Student: The target is an Immunity protein 63 domain-containing protein from Actinomycetes.

Target sequence: MMTGFVDEIEATIGRILSDRGLVLIETFDGSDSGGRKLNVAYFANSECKIQIYYWAREAETNCMIGLPDAPNEFGLLSKSKKWQFLTRFVKKPDLPLAEIAEQARLELVSFANPLEWVGDRIDRFYDVALAGMKKRYGG

Starting minibinder: SEEYEDVESTVKDKEGNIVYKVKLNLPRRNGTPIEAVEAIENDDGTLDVKALFPRGKVTEYKYDPKTKELKQ

Predicted starting complex, target first:
Amino acid sequence: MMTGFVDEIEATIGRILSDRGLVLIETFDGSDSGGRKLNVAYFANSECKIQIYYWAREAETNCMIGLPDAPNEFGLLSKSKKWQFLTRFVKKPDLPLAEIAEQARLELVSFANPLEWVGDRIDRFYDVALAGMKKRYGG
Amino acid sequence: SEEYEDVESTVKDKEGNIVYKVKLNLPRRNGTPIEAVEAIENDDGTLDVKALFPRGKVTEYKYDPKTKELKQ
Repeated sequence: MMTGFVDEIEATIGRILSDRGLVLIETFDGSDSGGRKLNVAYFANSECKIQIYYWAREAETNCMIGLPDAPNEFGLLSKSKKWQFLTRFVKKPDLPLAEIAEQARLELVSFANPLEWVGDRIDRFYDVALAGMKKRYGG
Repeated sequence: SEEYEDVESTVKDKEGNIVYKVKLNLPRRNGTPIEAVEAIENDDGTLDVKALFPRGKVTEYKYDPKTKELKQ
């Protein structure tokens, strides 16, 4: 287990997670199928799971949400579709897609630390994402 | 499949008028789900299709509704 990644998560966004009752339940520290570094930390509460990952192939730090029955696997490569980005259910503004994309890029780079950006995703979009997940994938 | 998503999009012409709805089967970006789709009709009837992904990433395609051929 890579204590460095989980330690950074806790130091950067631990309060945002704990405020929502999200506790660490599993970690993966290894490689994707192409041998590139992949770190995934899974957090859960009674209503959902959140995975936070660093994926060297894309140089990407990000997070996804799943319902409690989501398998603990890297969500981008999961065949179940039970993992979604928190912004999946956010209503997009009525703008050309290129402008929406540029706003998203500018927002990302406004954070000094990618985990701070992840924290912002959770802080702002957790409720909408959870509601969307329950509506579309709830039993 | 995880590699592709079925999406529905409103097709607009270059002046912004709604022309019809299209169903597309678009690839994910390295497993990343599509967040939004835009389809713009060209004069020859082909569509300029854009797929939005997290962190502002966009993939562009040309779609021919007569042949159902999708090109990146």

Tutor: All structures and outcomes here come from computational predictions of the interface, not from measurements.

Student: What does the first round, R29->K/V49->I/R55->M, do to the binder?

Tutor: It scores above the start and becomes the parent sequence. Binder positions 29 and 49 make no consistent contact before or after. M55 lies against target E60, L108 and W117 as R55 does, without the salt bridge to E60. Methionine may suit that partly hydrophobic patch, but no swap can take sole credit.

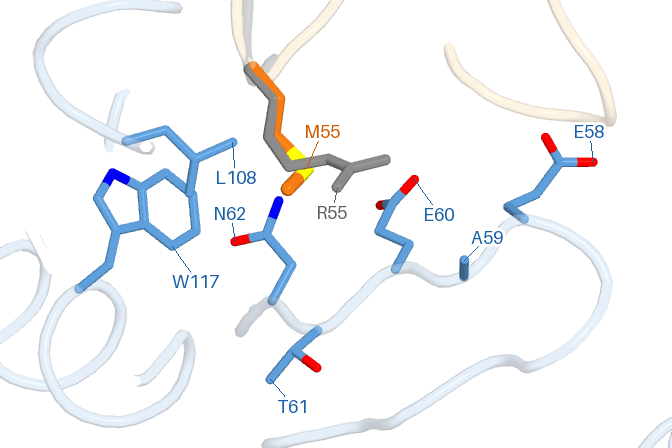
R55->M near target E60, L108 and W117, with the old side chain gray, the new one orange and target residues blue. Each close-up shows one of several predicted models, with close polar atoms joined by dashes; the text counts only contacts that most of the models share.

Student: What about E35->Q/V37->K/E38->H?

Tutor: That is a far poorer predicted binder, with no reliable placement on the target. In the parent sequence, E35 hydrogen-bonds to target T87 and touches K92, V37 grazes target L97, and E38 hydrogen-bonds to the L97 backbone. Disrupting those bonds could be responsible, though the swaps cannot be separated here.

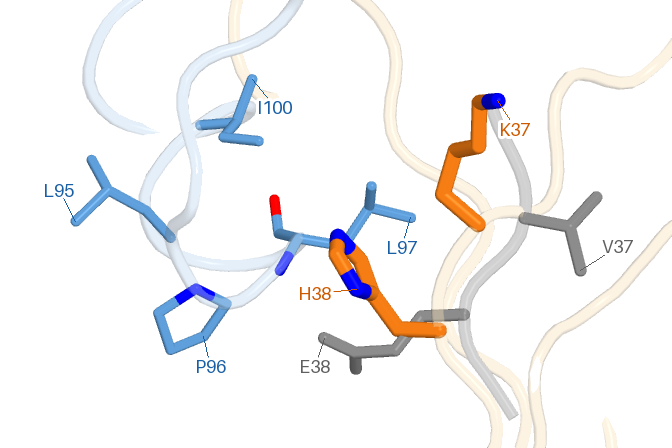
E38->H and V37->K overlaid on the parent pose, near target P96, L97 and I100.

Student: How does K50->M fare?

Tutor: It is expected to help, and is kept. On the binder's fourth strand, lysine only brushes target L97 and A98, whereas methionine settles against both. An uncharged side chain probably suits this nonpolar helix surface. Binder T32 also gains contact with target L76, and binder A36 with target L97.

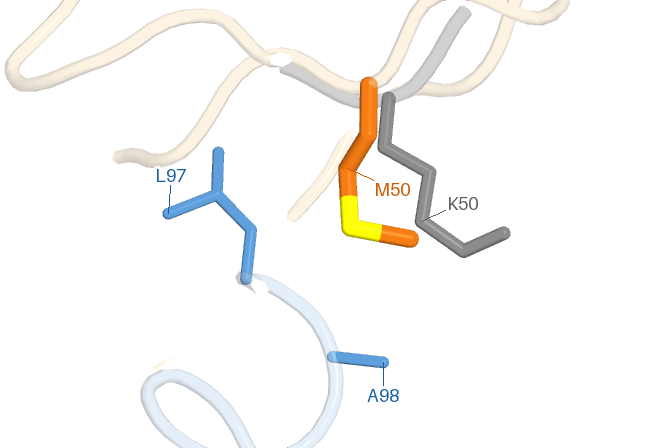
K50->M beside target L97 and A98.

Student: And A36->D, on the binder's third strand?

Tutor: It gives a better predicted binder and is carried forward. Aspartate keeps alanine's contact with target L97 and adds a salt bridge to target K92, so reaching that lysine may be the benefit. Meanwhile, binder K29 takes over from N30 in packing against target E58.

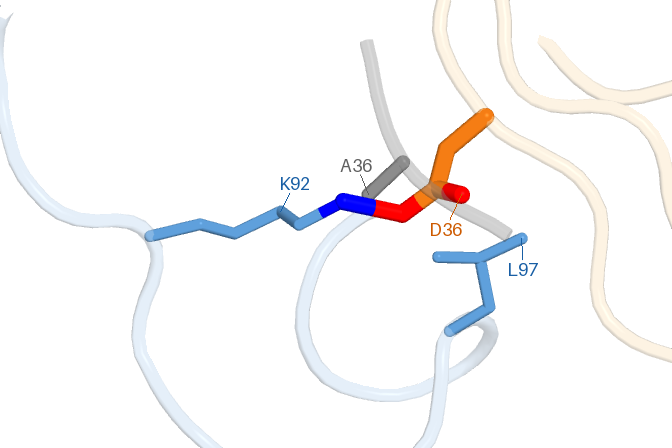
A36->D with target K92 and L97.

Student: What happens with N30->D?

Tutor: It scores far below the parent sequence. In a binder loop, N30 rests against target W55 and R57 and hydrogen-bonds to E58. Aspartate forms a salt bridge with R57, but loses W55 and puts a negative charge beside E58, where repulsion may outweigh the gain. The salt bridges from binder K29 to target E58 and from binder D36 to target K92 also disappear.

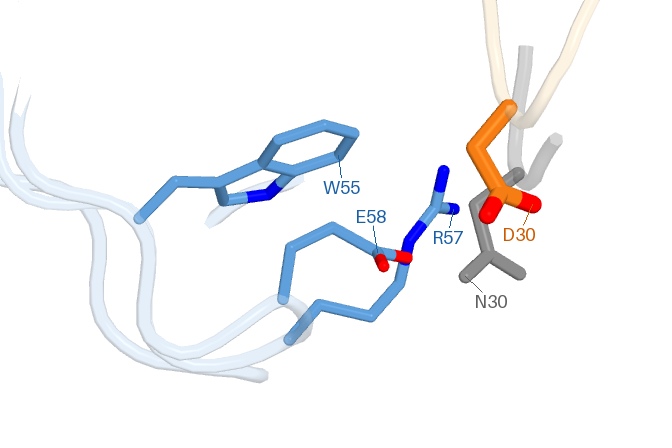
N30->D among target W55, R57 and E58.

Student: How about D36->L?

Tutor: It scores about level, so D36 stays. Leucine gives up the salt bridge but lies against both target K92 and L97. Packing along the lysine apparently serves as well as pairing with its charge.

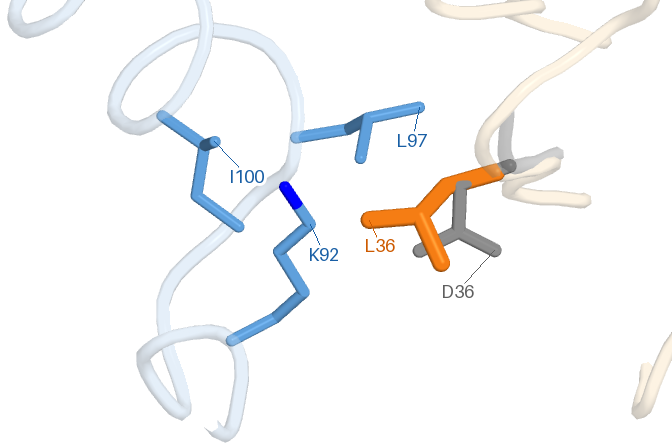
D36->L near target K92, L97 and I100.

Student: What does P33->M do?

Tutor: It is expected to hurt. Binder P33 only skims target L76, while methionine contacts target M64, L76 and F85 and forms a backbone hydrogen bond with L76. Binder E3 and D6 gain contacts too. However, binder K29 loses target E58 and binder N30 loses target W55, so the additions may come at the expense of the loop's existing fit.

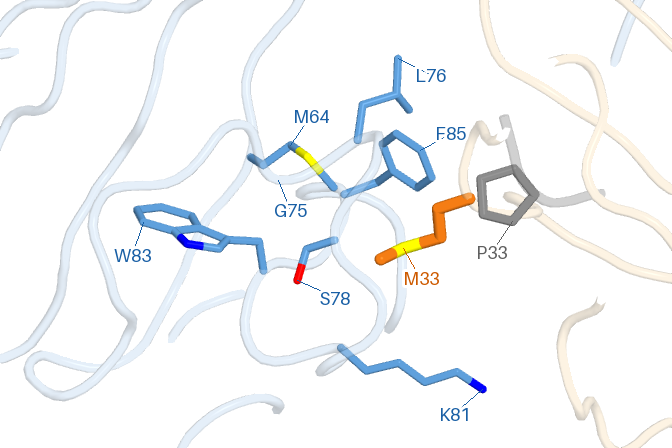
P33->M with target M64, L76 and F85.

Student: And P54->Y?

Tutor: The prediction is essentially unchanged, and proline stays. Tyrosine retains proline's contact with target F85, reaches target L76 and hydrogen-bonds to target E60. Elsewhere contacts shift, with binder K29 leaving target E58 and binder N30 leaving target R57. Gains and losses may cancel.

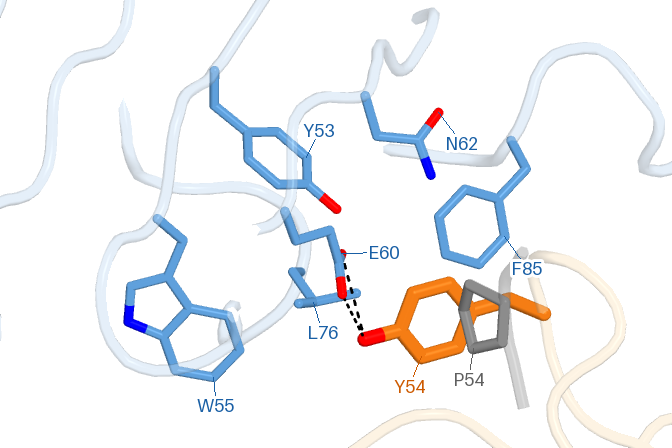
P54->Y near target E60, L76 and F85.

Student: What comes of G31->V?

Tutor: A much poorer predicted binder. Glycine hardly meets target L77, while valine presses against both L76 and L77. But binder K29 and N30 lose target E58 and W55 respectively, and binder R28 approaches the like-charged target K81. The loop may need glycine's small size or backbone freedom.

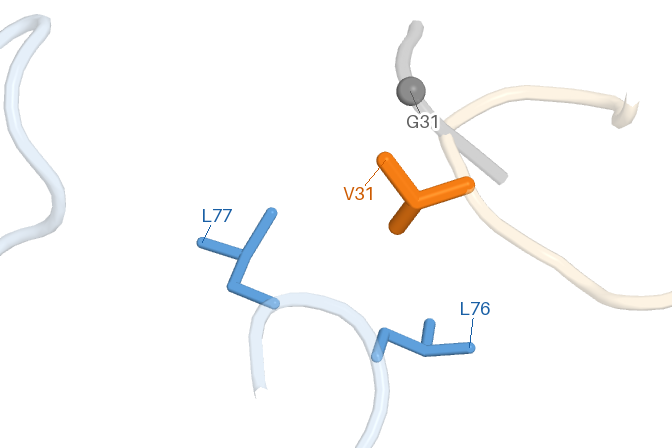
G31->V beside target L76 and L77.

Student: How does the round with E38->L go?

Tutor: It scores far below the parent sequence, and no dependable binding arrangement emerges. Binder E38 both touches target L97 and hydrogen-bonds to its backbone. Leucine's side chain cannot make that bond, which suggests the polar tip matters even beside a hydrophobic residue.

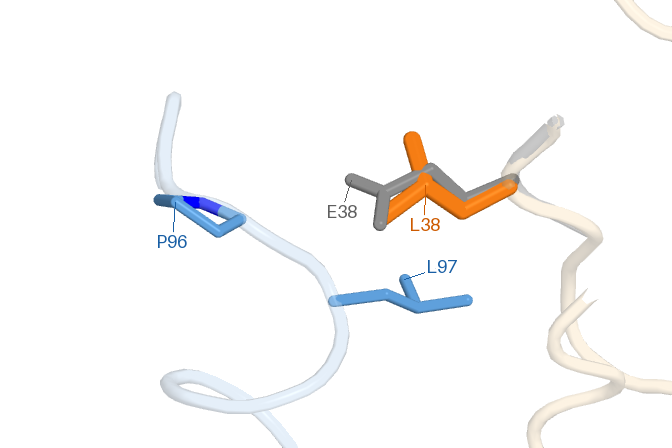
E38->L overlaid on the parent pose, beside target P96 and L97.

Student: What about N30->S?

Tutor: That swap is expected to hurt. Serine preserves the hydrogen bond to target E58 and sits against it, but lacks asparagine's contacts with target W55 and R57. The hydrogen bond alone seems insufficient, and serine may be too short to supply the rest.

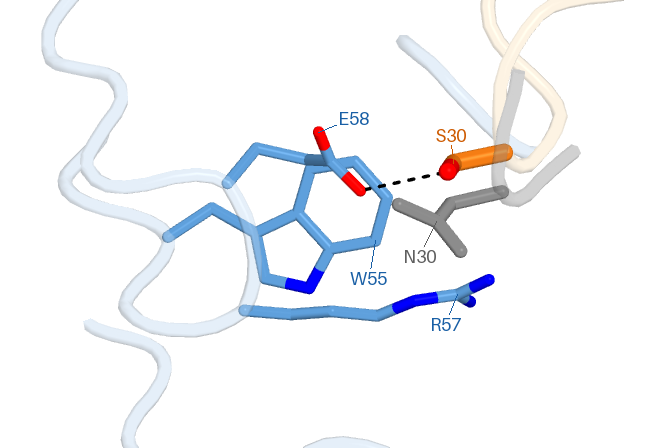
N30->S with target W55, R57 and E58.

Student: And E2->I?

Tutor: It scores about the same and is not adopted. Near the binder's N-terminus, neither residue holds a lasting contact with the target, which probably explains the indifference.

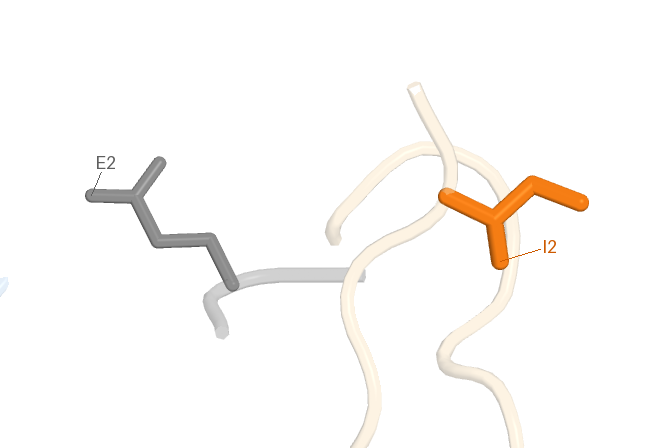
E2->I with the old binder overlaid on the new pose and no target residue close enough to draw.

Student: What is the effect of T32->W?

Tutor: It is expected to hurt considerably. Threonine touches target L76; tryptophan does too, while also contacting target E58 and hydrogen-bonding to E60. Binder K29 loses target E58, binder N30 loses target R57, and binder R28 nears the positive target K81. The large ring may force the loop into a less favorable position.

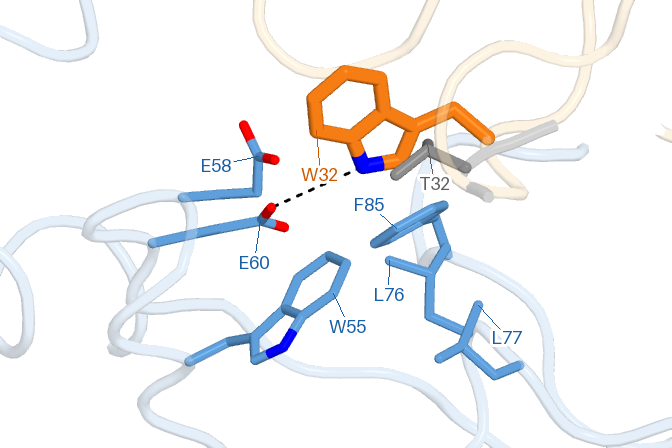
T32->W among target E58, E60 and L76.

Student: How does M50->R compare?

Tutor: It scores far below the parent sequence. Methionine's packing against target L97 and A98 dwindles to a glancing touch with arginine, and binder M55 loses target W117. A charged group seems ill suited to this nonpolar spot.

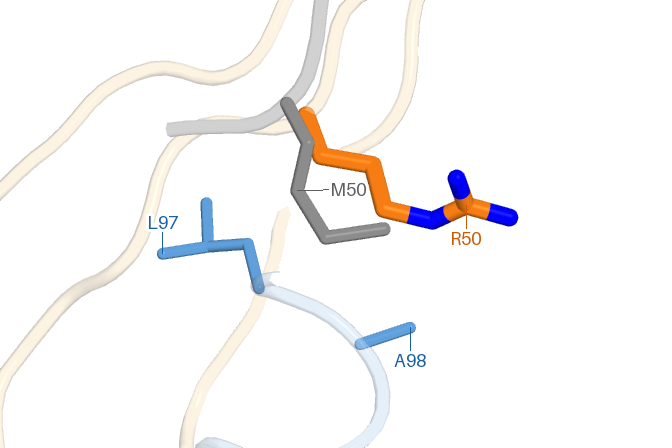
M50->R beside target L97 and A98.

Student: What about R28->A/D36->Y/M55->N?

Tutor: Together they make a far poorer predicted binder, whose position on the target is uncertain. Binder R28 has no regular partner to lose, but D36 engages target K92 and L97, and M55 covers target E60, L108 and W117. A short, polar asparagine may serve that patch badly, although the other swaps could contribute.

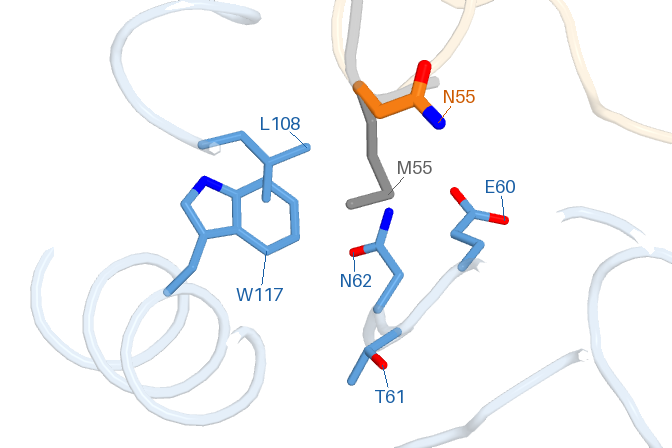
M55->N near target E60, L108 and W117.

Student: And M50->K?

Tutor: Restoring the starting lysine is expected to hurt greatly. Like arginine, it scarcely engages target L97 and A98, and here binder K29 and N30 also lose target E58 and W55. This supports a preference for nonpolar packing at binder position 50.

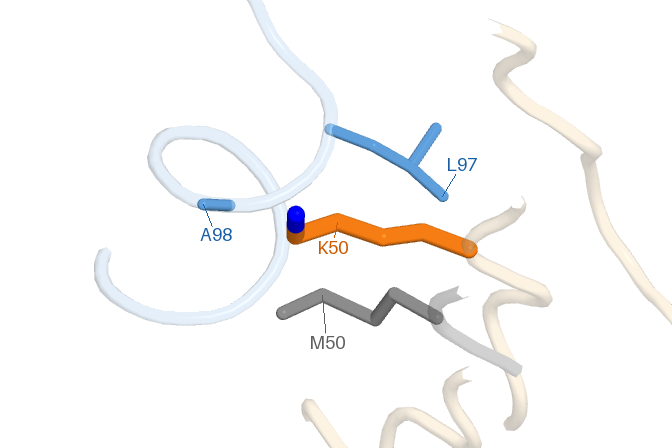
M50->K with target L97 and A98.

Student: What does K29->L/P54->A/M55->I give?

Tutor: It scores far below the parent sequence, and the binder docks differently. Its residue 29 moves from target E58 to L76 and F85, while residue 54 keeps target F85 and adds T87. Its residue 55 leaves target E60, L108 and W117 for T87, V90 and P93. The new contacts apparently fail to replace the old, but no single swap can be blamed.

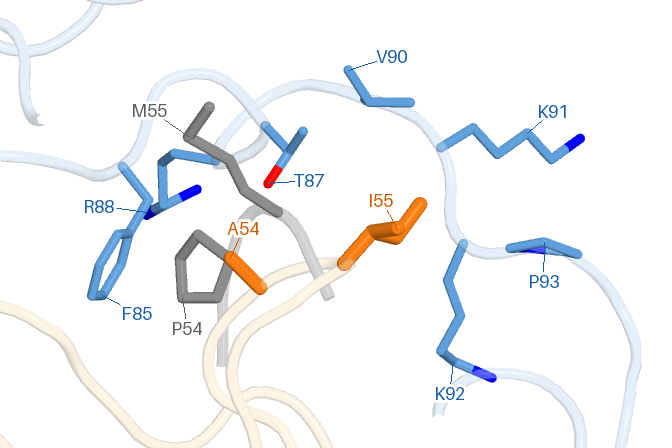
M55->I and P54->A with the old binder overlaid on the new pose, near target F85, T87, V90 and P93.

Student: How about P33->L/L52->I/M55->D?

Tutor: That is a much poorer predicted binder, with no trustworthy pose from which to read new contacts. In the parent sequence, P33 grazes target L76, L52 rests on target L97 and A101, and M55 meets target E60, L108 and W117. Aspartate could repel E60, and isoleucine's branching could fit the helix less well, but neither effect is isolated.

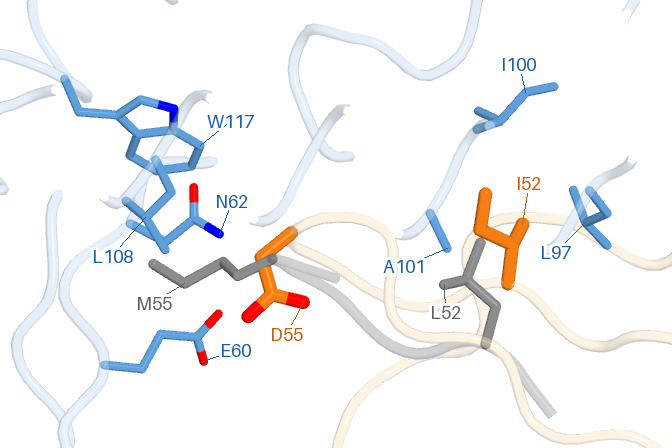
M55->D and L52->I near target E60, L97, A101, L108 and W117.

Student: Which design comes out best overall?

Tutor: The one from round four, carrying R29->K/A36->D/V49->I/K50->M/R55->M. It scores far above the start, and its interface is confidently predicted.

Final sequence: SEEYEDVESTVKDKEGNIVYKVKLNLPRKNGTPIEDVEAIENDDGTLDIMALFPMGKVTEYKYDPKTKELKQ

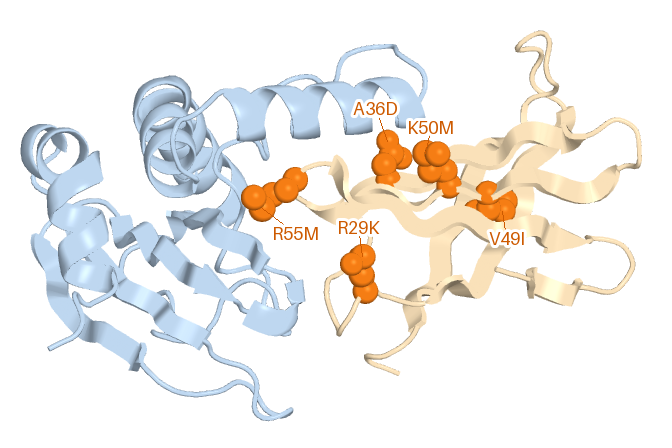
The whole final complex, with the target pale blue, the binder pale orange and side chains that differ from the start as orange spheres.

Student: So what does this target want from a binder?

Tutor: The predictions favor nonpolar side chains, binder M50 and L52, against target L97, A98 and A101, with binder E38 bonding to the L97 backbone. Binder position 36 can reach target K92 with either aspartate or leucine, and position 54 can cover target F85 with proline or tyrosine. Binder M55 appears to suit target L108 and W117, though it is never changed alone.

In the binder loop, they favor N30 against target W55, R57 and E58, followed by glycine at 31, a modest threonine at 32 and proline at 33. Binder K29 and K57 pair with target E58, although the K29 bridge can be lost without a net cost.

They disfavor a positive charge at binder position 50, leucine at 38, aspartate or serine at 30, and extra bulk at 31 to 33, even when that bulk adds contacts of its own.